# Changing a minibinder against a Nocardioides SRPBCC domain-containing protein

Target, the SRPBCC domain-containing protein: MSSTTTPGEILSSGFTAEISEVNPVTVEYSLTSHFDAPVARVREAWTTADQLAQWFGPSSREKATVDARPGGHWGLVFEMPDGAEMPLGGSYIEASDDTLVFTTGDPDNTAGDLASLCTVHLVADGDGTRQEFRQAGVHTDPAHAAGARDGWVTFFDQLADLVSARG

Starting binder: MSKEAVRRLFDYLKRFIESRFDRLGAEEAKERFVEEIEREIEEFIDSSDEKDIDEVIGFHLSINQRLLEALREARQ

None of these binders was made or tested; all structures and binding effects are predictions.

## L to N at position 13, Q to R at position 65

In the starting binder, L13 on helix 1 made no steady target contact, while Q65 on helix 3 hydrogen-bonded to target T26. With both changes, predicted affinity climbed, and this variant became the baseline. R65 kept the bond and added a salt bridge to target E18. N13 made no steady contact, but its contribution could not be separated out.

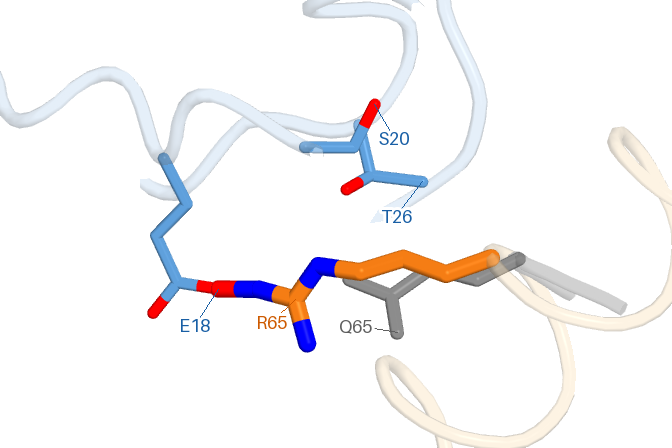
Q to R at position 65, old side chain gray and new orange, with target E18, S20 and T26 in blue. These views use one predicted model apiece and draw its polar contacts as dashes; the discussion ignores those that don't recur across predictions.

## R to N at position 23, H to I at 60, R to K at 65

Binder R23 grazed target N109, H60 grazed the strands around target L117, and R65 held target E18 and T26. This variant was a far worse predicted binder than the baseline. The pose shifted, and neither I60 nor K65 made steady contact, suggesting a loosened helix 3.

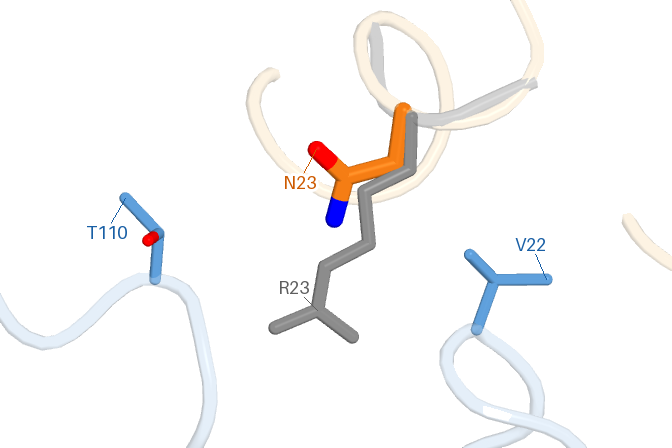
R to N at position 23 near target V22 and T110, the old binder overlaid on the new pose.

## Y to D at position 12, R to L at position 23

Binder Y12 rested against target S91, while R23 brushed target N109. The pair badly underperformed the baseline in predicted binding. D12 only skimmed target S91 and I93, and L23 had no steady partner. A short carboxylate probably could not replace the ring's packing, though neither change was isolated.

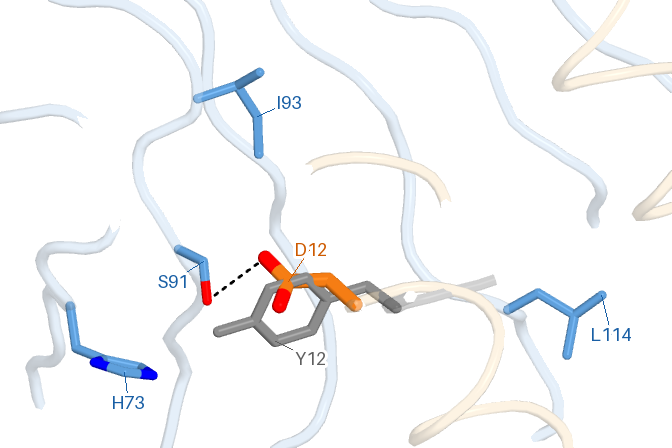
Y to D at position 12, with target S91 and I93.

## F to L at position 16

Binder F16, on helix 1, lay against target loop residue L114. Leucine disfavored binding in the model. It met target A115 instead, perhaps covering the loop less effectively.

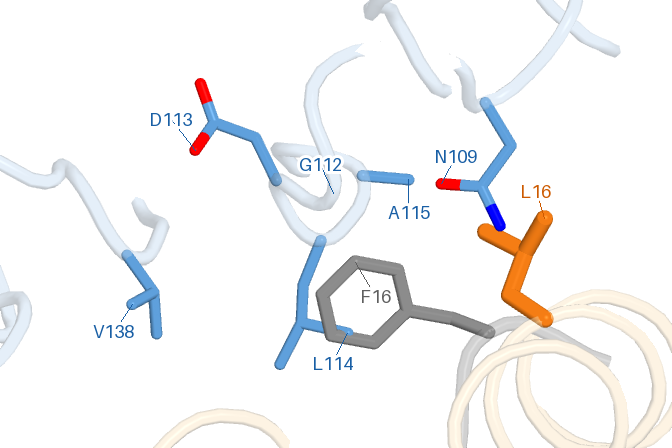
F to L at position 16, with target L114 and A115.

## M to W at position 1, S to K at 2, R to M at 8

Binder M1 and, faintly, S2 touched target E94; R8 lay across target P70 and I93. These changes greatly weakened predicted affinity. W1 reached target P70 and M8 met target S91 and I93, but the pose shifted and binder R65 lost its polar contacts. The cost apparently extended well beyond the changed residues.

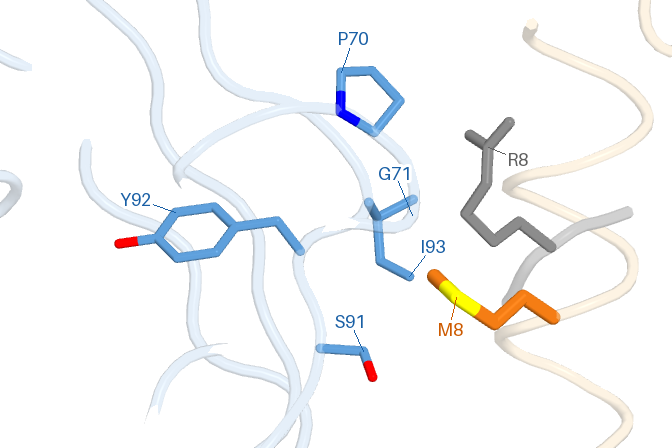
R to M at position 8, with target P70, S91 and I93.

## F to E at position 16, R to K at 23, F to L at 59

Binder F16 contacted target L114, R23 grazed target N109, and F59 had no steady target partner. This variant was predicted to bind more tightly and became the baseline.

E16 lay against target P107 and L114 and hydrogen-bonded to the target's A115 backbone. K23 bonded to target T110, while L59 stayed unengaged. Binder Y12, R15 and S19 also gained polar contacts, although R65 lost its salt bridge. Polar partners probably suited the loop's exposed backbone, but no single change could be credited.

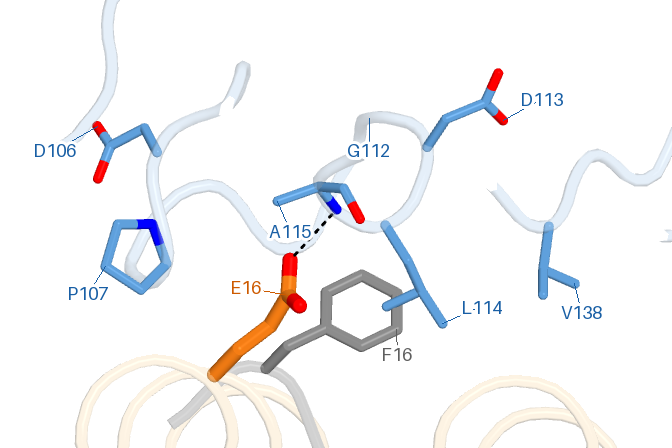
F to E at position 16, with target P107, L114 and A115.

## L to M at position 68

Binder L68, on helix 3, sat against target P24 and L114. With methionine, predicted affinity fell sharply. M68 kept target P24 but traded L114 for D113, and binder Y12 lost its hydrogen bonds. Branched leucine may have seated this hydrophobic patch better.

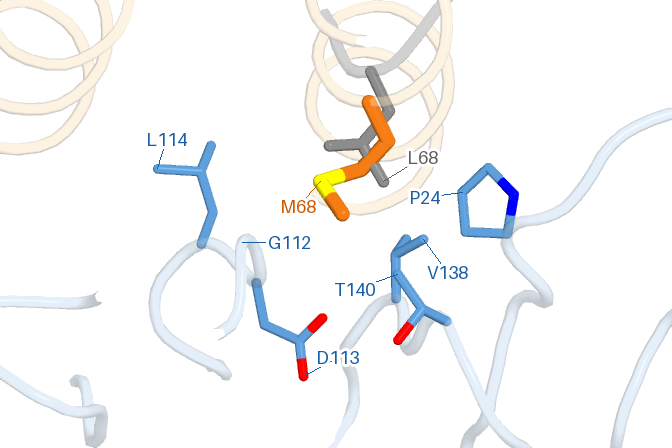
L to M at position 68, with target P24, D113 and L114.

## S to Q at position 19, E to R at position 69

Binder S19 hydrogen-bonded to target D108 and the P107 backbone; E69 skimmed target N23 and P24. The variant was about as good a predicted binder as the baseline, which was retained. Q19 bonded to target N109, possibly offsetting loop contacts lost by binder Y12 and R15. R69 stayed peripheral.

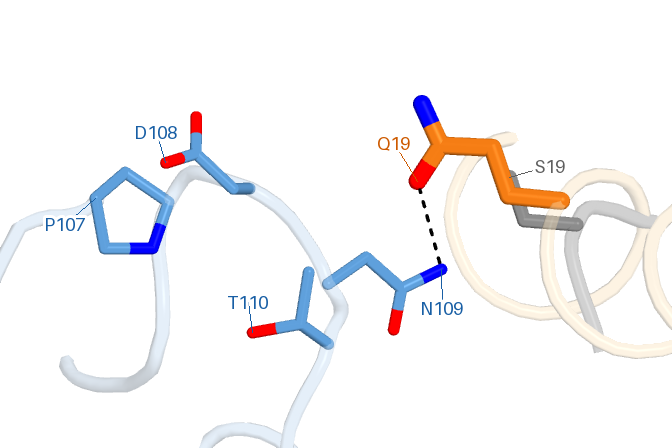
S to Q at position 19, with target P107, D108 and N109.

## L to R at position 61

Binder L61 nestled against target strand residues T26, E28, A136 and G137. Arginine fell far short of the baseline in predicted binding. The complex could not be modelled reliably; a long, charged side chain probably did not fit this close-packed site.

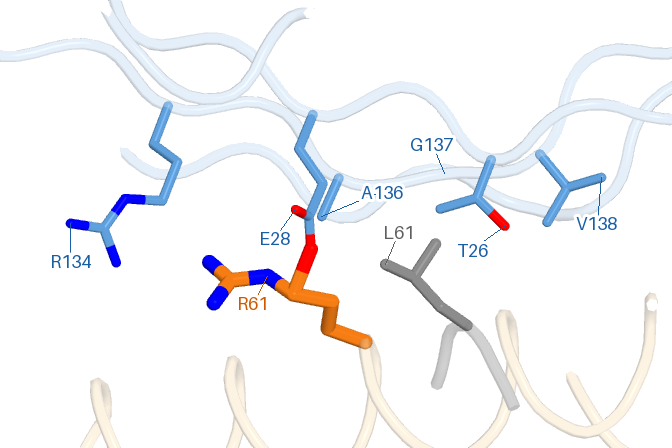
L to R at position 61, with target T26, E28, A136 and G137.

## S to L at position 2, R to S at position 65

Binder S2 grazed target E94, while R65 contacted target P24 and V138 and bonded to T26. Together the changes strongly disfavored modelled binding. In a shifted pose, L2 found target V101 and S65 scarcely reached T26. Either the new hydrophobic contact or the shortened side chain could have displaced the binder.

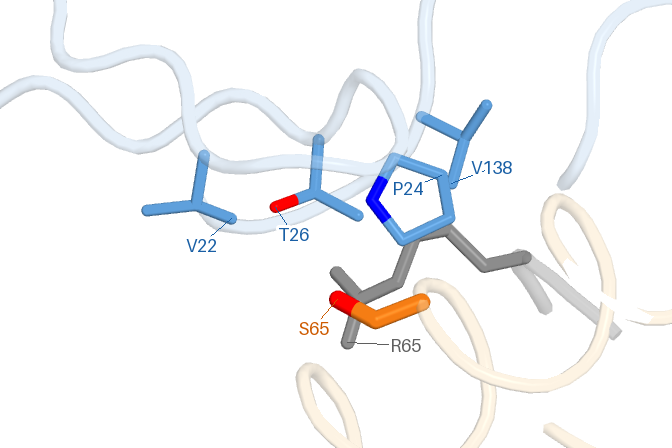
R to S at position 65, with target P24, T26 and V138.

## R to M at position 8, L to N at position 61

Binder R8 hydrogen-bonded to the target's I93 backbone, and L61 covered the patch around target A136. The pair weakened predicted affinity severely. M8 touched target P70 and G71 without that bond, and N61 retained only target T26. Both losses plausibly mattered.

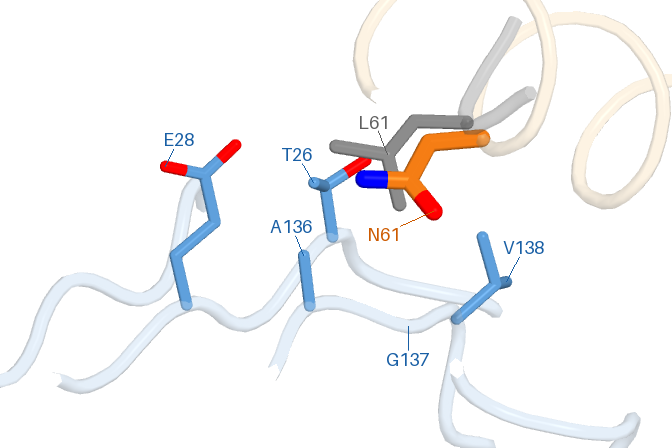
L to N at position 61, with target T26, A136 and G137.

## H to F at position 60

Binder H60 hydrogen-bonded to the target's A115 backbone. With phenylalanine, the binder was predicted to hold more tightly, and this became the baseline. F60 settled against target S116 and L117, and binder L68 regained target V138. Nonpolar packing on the strand apparently outweighed the lost bond.

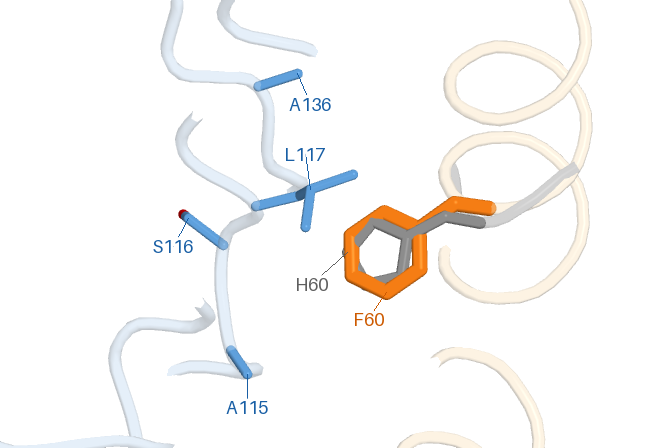
H to F at position 60, with target A115, S116 and L117.

## S to D at position 2

S2, in the binder's N-terminal loop, lightly touched target E94. With aspartate, predicted affinity was essentially preserved, and the baseline stood. D2 made no steady contact, consistent with a peripheral position.

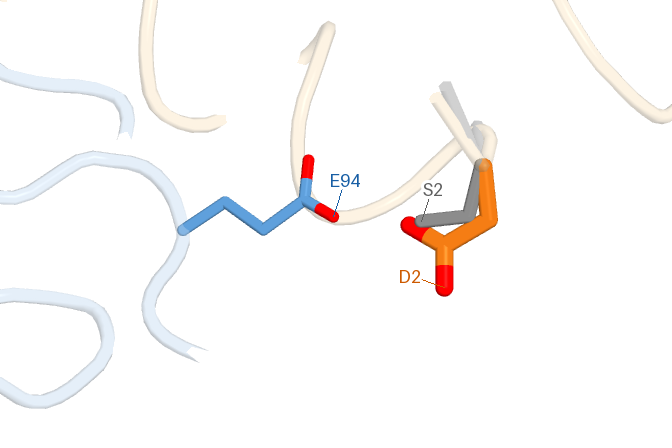
S to D at position 2, with target E94.

## L to P at position 9, F to Y at position 60

Binder L9 contacted target I93 and L117, and F60 covered target S116 and L117. This variant was a much poorer predicted binder than the baseline. No dependable pose emerged. Proline probably disrupted helix 1, though the added tyrosine hydroxyl may also have been costly.

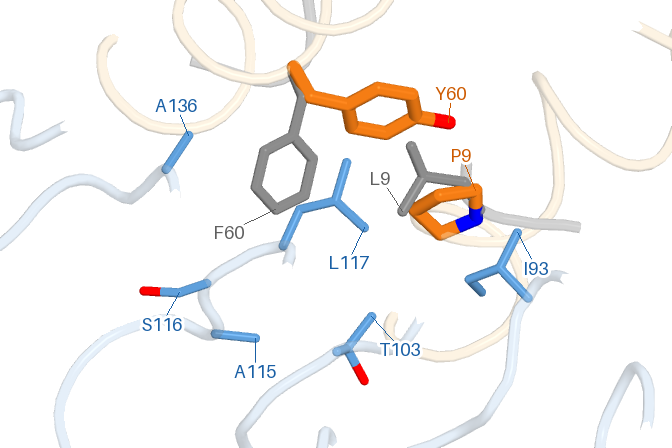
L to P at position 9 and F to Y at position 60, overlaid on the earlier pose, with target I93, S116 and L117.

## R to M at position 65

By now, binder R65 steadily contacted only target V138. Methionine roughly matched the baseline in predicted binding and was not carried forward. M65 spread across target P24, V25, T26 and V138, suggesting that packing could stand in for charge here.

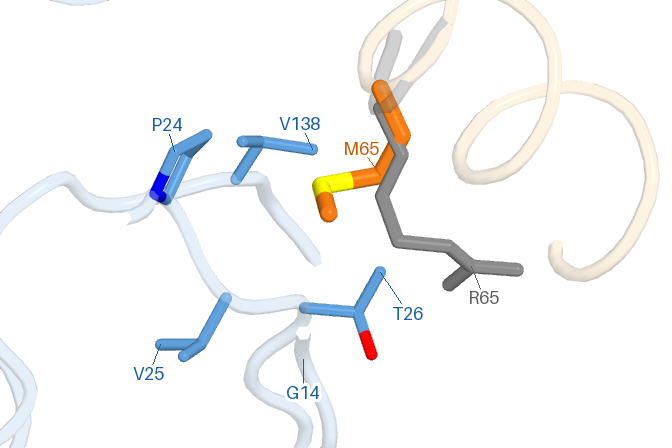
R to M at position 65, with target P24, V25, T26 and V138.

## A to L at position 5, R to K at position 8

Binder A5 sat against target E94, while R8 held target P70 and I93. The changes heavily disfavored predicted binding. L5 added target V101, and K8 traded arginine's contacts for a salt bridge to target E94. Binder Y12 and E16 lost packing on the target loop, so helix 1 may have been less well seated.

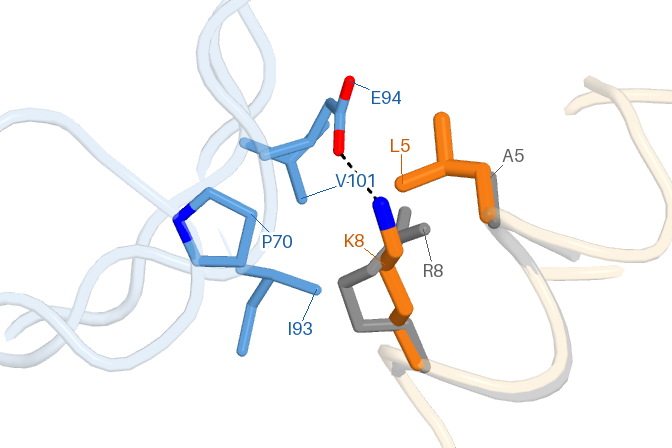
A to L at position 5 and R to K at position 8, with target I93, E94 and V101, the old binder overlaid on the new pose.

## The final design and what the predictions favor

The best design carried N13, E16, K23, L59, F60 and R65, and its predicted binding was far better than the starting binder's.

Final sequence: MSKEAVRRLFDYNKREIESRFDKLGAEEAKERFVEEIEREIEEFIDSSDEKDIDEVIGLFLSINRRLLEALREARQ

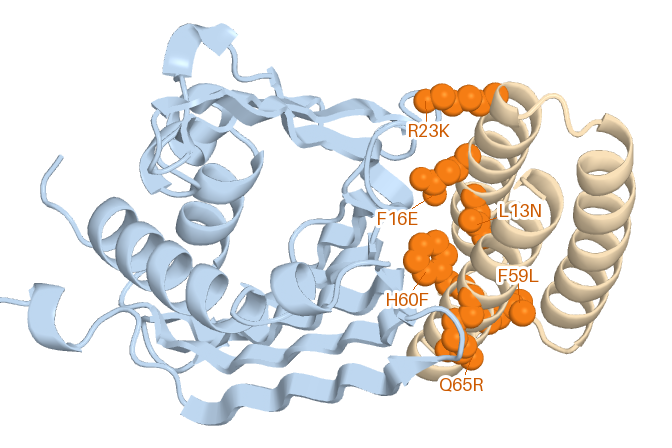
The final complex, target pale blue and binder pale orange, with changed side chains as orange spheres.

On binder helix 1, the predictions favor R8 for packing and a backbone bond at target I93, hydrophobic L9 beside it, and Y12 for ring packing and hydrogen bonds to target T103 and G105. Polar binder residues E16, S19, R20 and K23 suit the target loop from P107 to A115, although this evidence came from contacts and combined changes.

On helix 3, they favor hydrophobic packing: phenylalanine at 60 and leucines at 61 and 68, each supported by a single change. Position 65 accepts arginine or methionine, and binder D54 pairs with target R134.

They argue against arginine at 61, methionine at 68 and leucine at 16 and, less directly, against proline in helix 1, replacing R8 or Y12, and adding hydrophobic bulk near the N-terminus.